Scientist: A tryptophan stands out at this site, on a helix of the TetR C-terminal domain-containing protein from Streptomyces. A 94-residue minibinder is modelled against it.

The target: MDTKDDLLELALDRAFGELVLPGEGAGEDWRDRLRMLAKEYRAVLVRHPWVSPLAGTFLNIGPHSLDFSLAVQRVIRGTGLPAHGQTGVIAAVFQFVYGFGTIEGHFIQRCASAGMTQDEYFRHAMSAVSETPELGELVQQSADLMEARGGDTVEEMRERDFTYALETLIAGIEVMVDRG

The starting binder: DEEERIRVVIRVLDSDEFDSIELSALIFAIEEIAEKFPDHFPAVLERLVEIVKAVLKEGGVSEEQVEEYMKFVSRLGDPDDFEELLKALKKLLS

The predicted pose of the binder on its target:
């Protein structure tokens, strides 16, 4: 038994204990429960940027991690998906959330290290890209995407992107349920 | 079982090397010990301070800055002062 690894696994599971999980009761739409789980998992990844590299290292079988996994399974069972499709959908949603929250947490951490807000850091990075001649055409190709964002704050843009992506996955689940 | 966890924490802090990710995780876990077992906390804090000092030196923080920080920390044996220390350490490790 590696006592350092045991302590790191304890820390990881304690972080999972911060998740607010939907109850076991009937009556709430599985879509709302899935949104809640996705938002909670993203939040813990952002609040504790050290979680994501450790979550990929360990089996995550502590009591809070198990409670999270069981809550996820209950929600996905409630969708009407055939049993053989449930694990793939779980992976699609929660690997998306893992990647999104990991990247978000890293960006926030870099901003804090630089003594900048997220908006300041983003503008600084975009200014450096614009001054690089070979990247100037890539910035122009991205202009439509930047305009579609509407000049919102980094946080607002990120919230919109997360919501759109999650709703895309939910719509995909609905299609798979219909296919039986 | 809680007493055993404290002994394990002290042993790990005495015997191992930590990167900044691992240290952030351990600081988070150690907060539980401060809250639940205040009598054991001074020993855990002493070891945590030594590890943070070593990590900061490897990260290029000057010896003077490390020593000033350690003087401040050595005055904070109280649980309330520990919470302020943890906030400062989390900020430095971020």
């Amino acid at each position: 038994m590696d006592t350092k690894d045991d302590l790191l696994e304890l820390a990881l599971d304690r972080a999972f204990g911060e998740l607010v999980l939907p109850g076991e009761g009937a009556g709430e739409d599985w879509r709302d429960r899935l949104r809640m789980l996705a938002k909670e998992y993203r939040a813990v990844l952002v609040r504790h940027p050290w979680v994501s590299p450790l979550a990929g290292t360990f089996l995550n079988i502590g009591p809070h991690s198990l409670d999270f996994s069981l809550a996820v399974q209950r929600v996905i069972r409630g969708t009407g998906l055939p049993a053989h499709g449930q694990t793939g959908v779980i992976a699609a949603v929660f690997q998306f959330v893992y990647g999104f929250g990991t990247i978000e947490g890293h960006f926030i951490q870099r901003c804090a290290s630089a003594g900048m807000t997220q908006d300041e850091y983003f503008r600084h990075a975009m200014s450096a890209v614009s001054e690089t001649p070979e990247l100037g055409e890539l910035v122009q190709q991205s202009a439509d995407l930047m305009e579609a964002r509407g000049g919102d704050t980094v946080e607002e843009m990120r919230e919109r992107d997360f919501t759109y992506a999650l709703e895309t996955l939910i719509a995909g689940i609905e299609v798979m349920v219909d296919r039986g | 079982d809680e007493e055993e966890r404290i002994r394990v924490v002290i042993r790990v802090l005495d015997s191992d090397e930590f990167d900044s990710i691992e240290l952030s995780a351990l600081i988070f876990a150690i907060e539980e010990i401060a809250e639940k077992f205040p009598d054991h906390f001074p020993a855990v804090l002493e070891r945590l301070v030594e590890i943070v000092k070593a990590v900061l030196k490897e990260g290029g923080v000057s010896e003077e800055q490390v020593e000033e920080y350690m003087k401040f920390v050595s005055r904070l044996g109280d649980p309330d002062d520990f919470e302020e220390l943890l906030k400062a350490l989390k900020k430095l490790l971020s």

Colleague: That is the target's Trp50, which the binder's second helix covers while its first lies along the target's N-terminal end. These structures and outcomes are model predictions, and experiments might show something different.

Scientist: What happens with the binder swaps Ile21Ser, Leu26Val and Glu32Val? Ile21 rests on the target's Trp50 and Pro53, Leu26 on its Leu7 and Leu8, and Glu32 forms a salt bridge with its Arg14.

Colleague: This step underperforms in silico and is dropped. No reliable binding arrangement emerges, perhaps because two hydrophobic contacts shrink together.

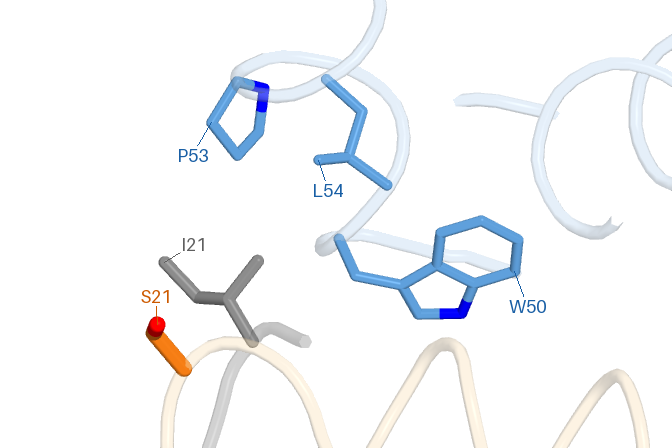
Ile21Ser near Trp50, Pro53 and Leu54, with the old side chain gray, the new one orange and target residues blue. Dashes in these pictures mark polar contacts in a single prediction; the description keeps to bonds found in a majority of the models.

Scientist: And Glu17Asp with Phe28Tyr? Glu17 makes a backbone hydrogen bond to the target's Lys4, and Phe28 sits among its Arg14, Ala15, Glu18, His48 and Trp50.

Colleague: Predicted stability is essentially unchanged, so neither is kept. Asp17 preserves the backbone bond. Tyr28 adds hydrogen bonds to the target's Glu18 and Arg14 backbone, without evident benefit.

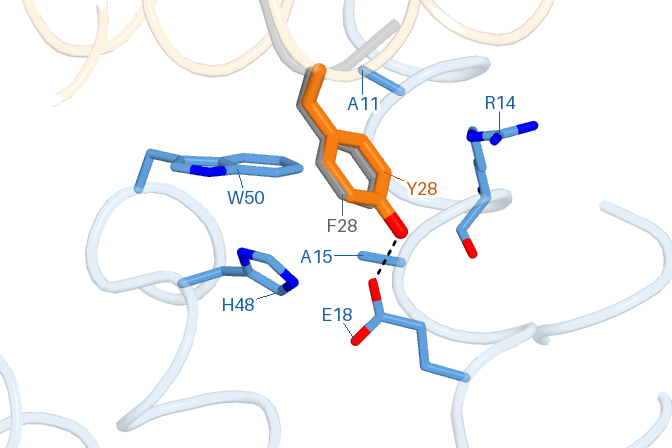
Phe28Tyr among the target's Arg14, Glu18, His48 and Trp50.

Scientist: Suppose Phe28Tyr comes with Ser24Gln and Ala29Leu? Ser24 touches the target's Trp50, and Ala29 its Ala11.

Colleague: Together they are predicted to stabilize the complex, and this becomes the working design. Gln24 hydrogen-bonds to the target's Gln109, Leu29 spans its Leu7, Leu10 and Ala11, and Tyr28 bonds to its Glu18 and backbone at Arg14 and Ala15. Longer side chains probably fill unused space.

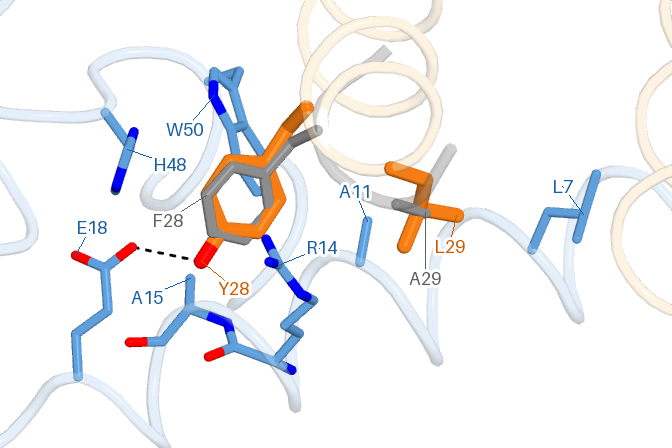
Phe28Tyr and Ala29Leu beside the target's Leu7, Ala11, Arg14 and Glu18.

Scientist: What about Glu22Gly, Ala25Val and Leu29His? Glu22 pairs with the target's Lys4 and touches its Leu8, Ala25 meets its Trp50, and Leu29 covers that Leu7 patch.

Colleague: The trio underperforms the working design in silico. Val25 additionally reaches the target's Leu8 and Ala11, and His29 bonds to its Leu7 backbone, but the salt bridge disappears and neighbouring packing loosens. Glycine may also weaken the helix.

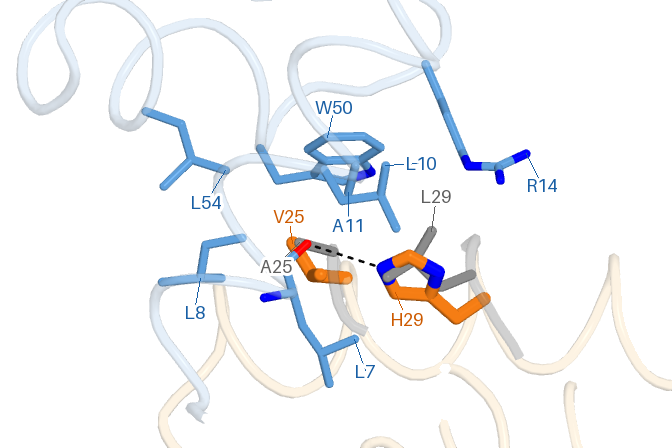
Leu29His and Ala25Val facing the target's Leu7, Leu8, Ala11 and Trp50.

Scientist: How do Asp16Glu and Leu26Met fare? Loop residue Asp16 lies against the target's Lys4, and Leu26 against its Leu7.

Colleague: They outperform in silico and are carried forward. Both keep the same partners, so the contacts don't explain it, though longer, flexible side chains might settle more comfortably.

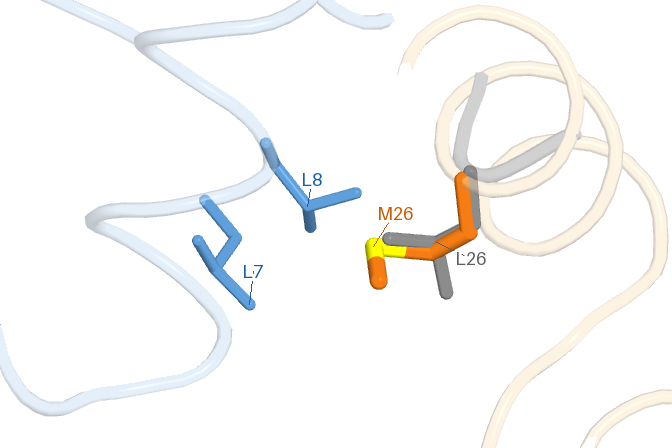
Leu26Met next to the target's Leu7 and Leu8.

Scientist: And Pro42Arg with Ala88Phe, in the third and fifth helices, where neither has a lasting target contact?

Colleague: The prediction hardly moves, and the working design stands. The replacements also stay clear of the target, which probably explains it.

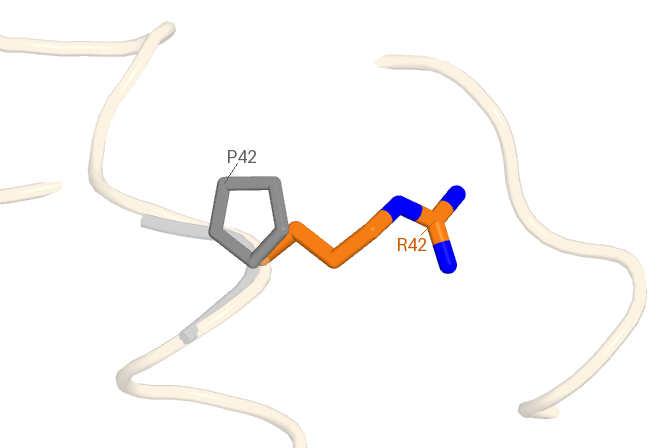
Pro42Arg, with no target residue near enough to draw.

Scientist: Take Phe18Leu and Glu22Pro. Phe18 leans on the target's Lys4, the salt-bridge partner of Glu22.

Colleague: They are predicted to destabilize the complex severely and are discarded. The binder finds no dependable placement. Proline removes the charge and lacks a backbone amide hydrogen, so it may disturb both pairing and helix.

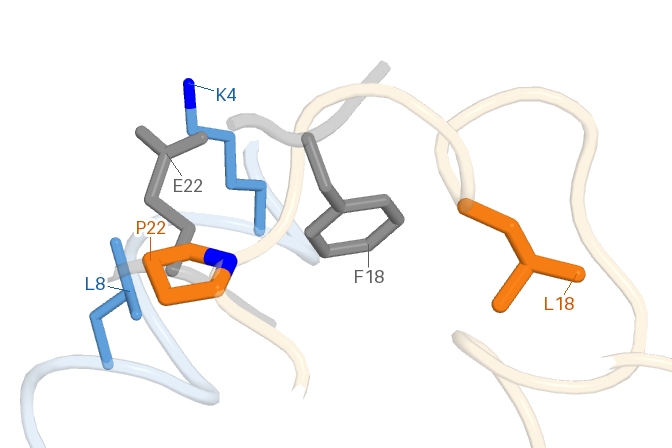
Glu22Pro and Phe18Leu by the target's Lys4 and Leu8.

Scientist: What of Arg5Ile, Ile21Val and Ile33Tyr? Arg5 touches the target's Leu10, Ile21 its Trp50, Pro53 and Leu54, and Ile33 nothing consistently.

Colleague: This step outperforms in silico and becomes the working design. Ile5 and Val21 retain those partners, while Tyr33 hydrogen-bonds to the target's Arg14. That bond could help, as could a nonpolar neighbour for Leu10.

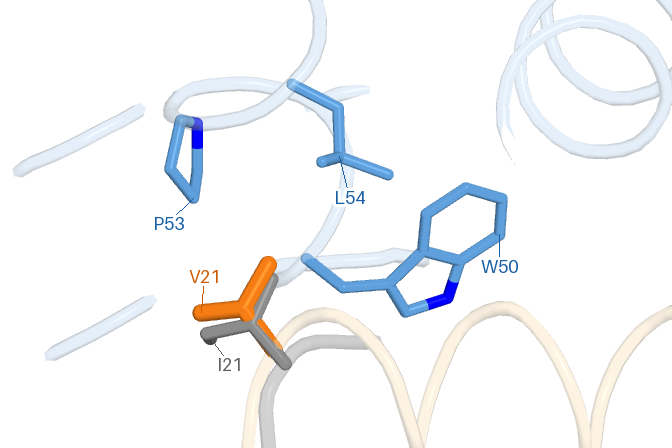
Ile21Val against the target's Trp50, Pro53 and Leu54.

Scientist: Then Ile6Leu, Glu32Leu and Ile51Thr? Only Glu32 engages the target, through its salt bridge to Arg14.

Colleague: The prediction is a more stable complex, so all three stay. Leu32 lies against that arginine, and the binder's Glu22 gains packing on the target's Lys4. Leucine may cover arginine's hydrocarbon stem better than the shorter valine tried earlier, though Leu6 and Thr51, still off the interface, could contribute.

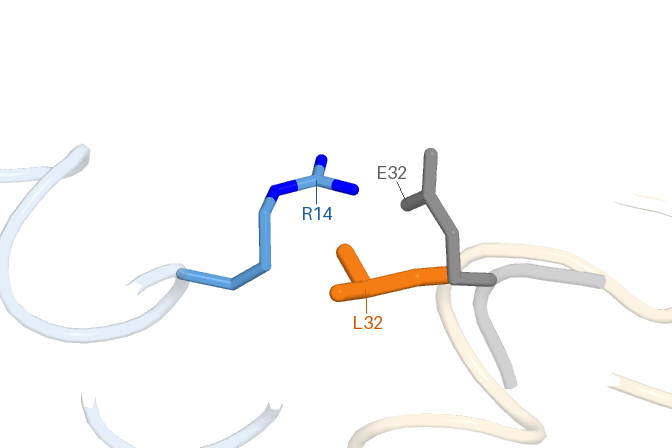
Glu32Leu alongside the target's Arg14.

Scientist: How about Val8Ala, Phe37Tyr and Val61Thr? Val8 contacts the target's Met1, Asp2 and Leu7; the others, in loops, have no regular partner.

Colleague: They perform about equally in silico and aren't adopted. Ala8 keeps only Leu7. The binder's Arg11 loses a hydrogen bond to the target's Asp2 backbone, while its Glu16 gains one to the Lys4 backbone, perhaps compensating.

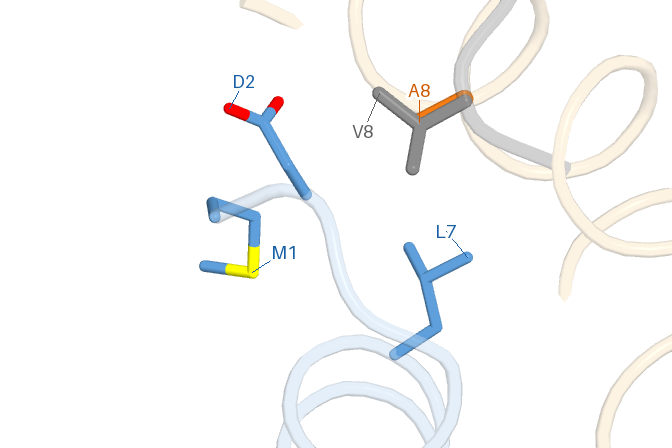
Val8Ala near the target's Met1, Asp2 and Leu7.

Scientist: And Glu16Ile, Glu22Thr and Ala25Met? Both glutamates touch the target's Lys4, and Ala25 faces its Trp50.

Colleague: Strong destabilization is predicted, so they are rejected. No trustworthy complex forms in the model. Stripping negative charge from around the lysine could be responsible, as could crowding the tryptophan.

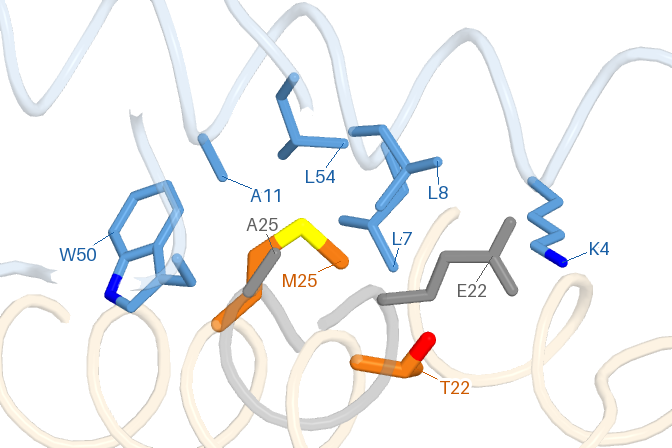
Ala25Met and Glu22Thr near the target's Lys4, Leu8 and Trp50.

Scientist: What do Val12Phe and Glu16Arg do? Val12 sits on the target's Lys4 and Leu7, and Glu16 on that same lysine.

Colleague: They underperform by a wide margin in silico, leaving the working design in place. Phe12 keeps both partners, but Arg16 and the binder's Phe18 lose hold of the lysine. Charge repulsion is plausible, and the bulky ring may interfere too.

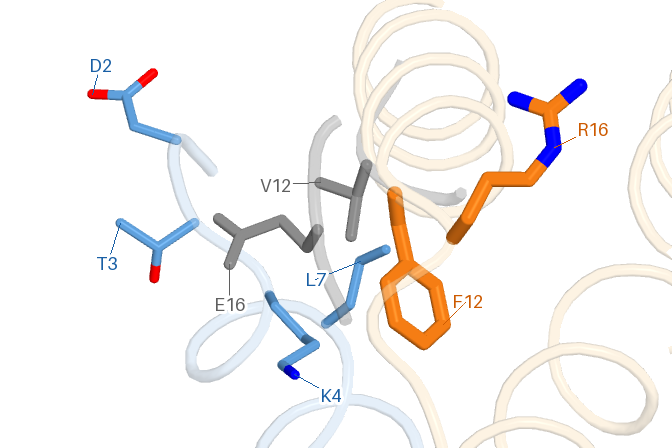
Val12Phe and Glu16Arg around the target's Lys4 and Leu7.

Scientist: Consider Val8Ile, Phe18Gln and Met26Ile. Val8 meets the target's Met1, Asp2 and Leu7, Phe18 its Lys4, and Met26 its Leu7 and Leu8.

Colleague: These are predicted to destabilize the complex and are set aside. Ile8 loses Asp2, Gln18 only grazes Lys4, and Ile26 just brushes Leu8. Thinner hydrophobic packing is the likely cost.

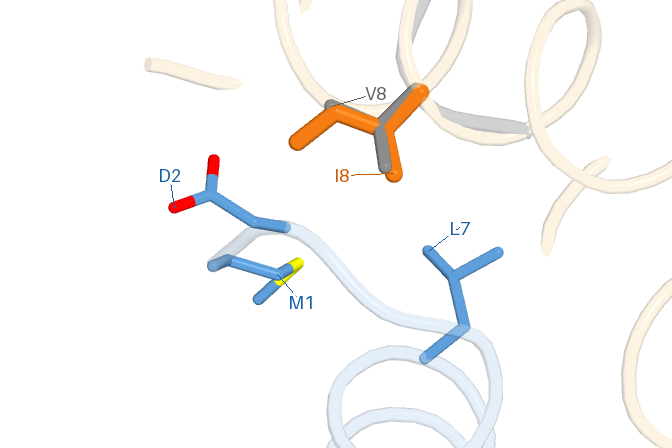
Val8Ile beside the target's Met1, Asp2 and Leu7.

Scientist: And Ala25Leu with Tyr28Phe? Ala25 rests on the target's Trp50, while Tyr28 bonds to its Glu18 and backbone.

Colleague: In silico the pair underperforms heavily, and neither stays. Phe28 forfeits those bonds, while Leu25 spreads onto the target's Leu8, Ala11 and Leu54. Since introducing tyrosine earlier made little difference, I suspect leucine wedges the helices apart, though this step doesn't separate the two.

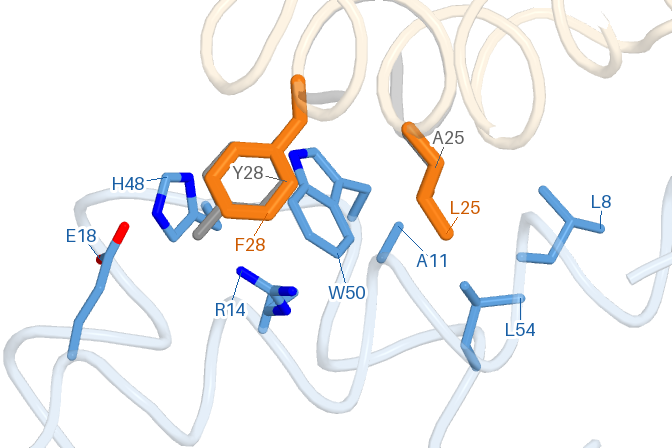
Tyr28Phe and Ala25Leu among the target's Leu8, Glu18, Trp50 and Leu54.

Scientist: What about Leu23Ala and Ser94Tyr? Leu23 has no persistent target contact; Ser94, at the binder's tip, touches the target's Gln109 and hydrogen-bonds to its Ser113.

Colleague: The pair outperforms in silico and is kept. Tyr94 gives up that bond and lies across the target's Gln109 and Ala112, while Ala23 stays out of contact. The ring may bury more surface.

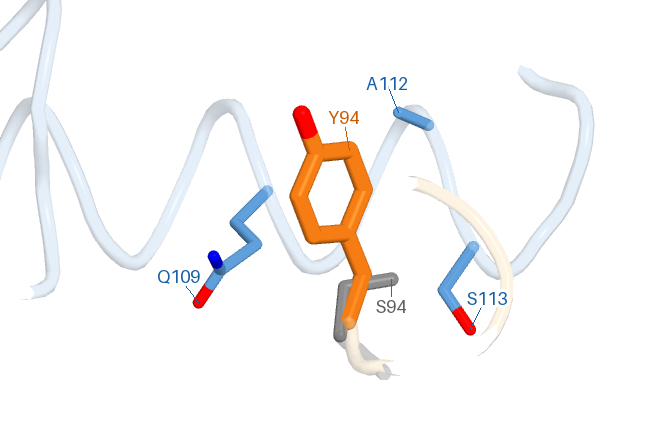
Ser94Tyr by the target's Gln109, Ala112 and Ser113.

Scientist: Which design comes out best?

Colleague: That one, which far outperforms the start in silico and has a confidently modelled interface.

Its sequence: DEEEILRVVIRVLDSEEFDSVEAQAMIYLIELYAEKFPDHFPAVLERLVETVKAVLKEGGVSEEQVEEYMKFVSRLGDPDDFEELLKALKKLLY

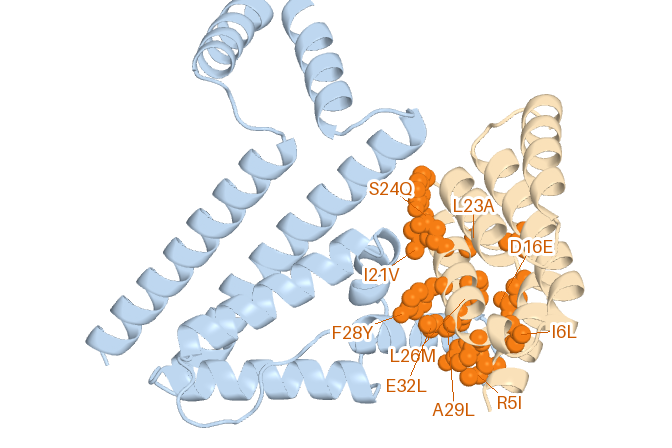
The whole final complex, target pale blue and binder pale orange, with side chains that differ from the start as orange spheres.

Scientist: So what does this target want from a binder?

Colleague: Swaps came in groups, so individual roles are inferred. Around the target's Lys4, the predictions favor acidic side chains at binder positions 16 and 22, with Phe18 and compact Val12 alongside. Its Leu7, Leu8 and Leu10 suit nonpolar partners: Ile5, Val9, Met26 and Leu29. Its Trp50 suits hydrophobic Val21, tiny Ala25 and the ring of Tyr28, whose hydroxyl reaches the target's Glu18.

At the edges, the predictions favor Leu32 and Tyr33 against the target's Arg14, and Gln24 and Tyr94 against its Gln109. They disfavor designs that enlarge Ala25, remove Glu22, replace Phe18, or put arginine at 16 or a beta-branched residue at 26.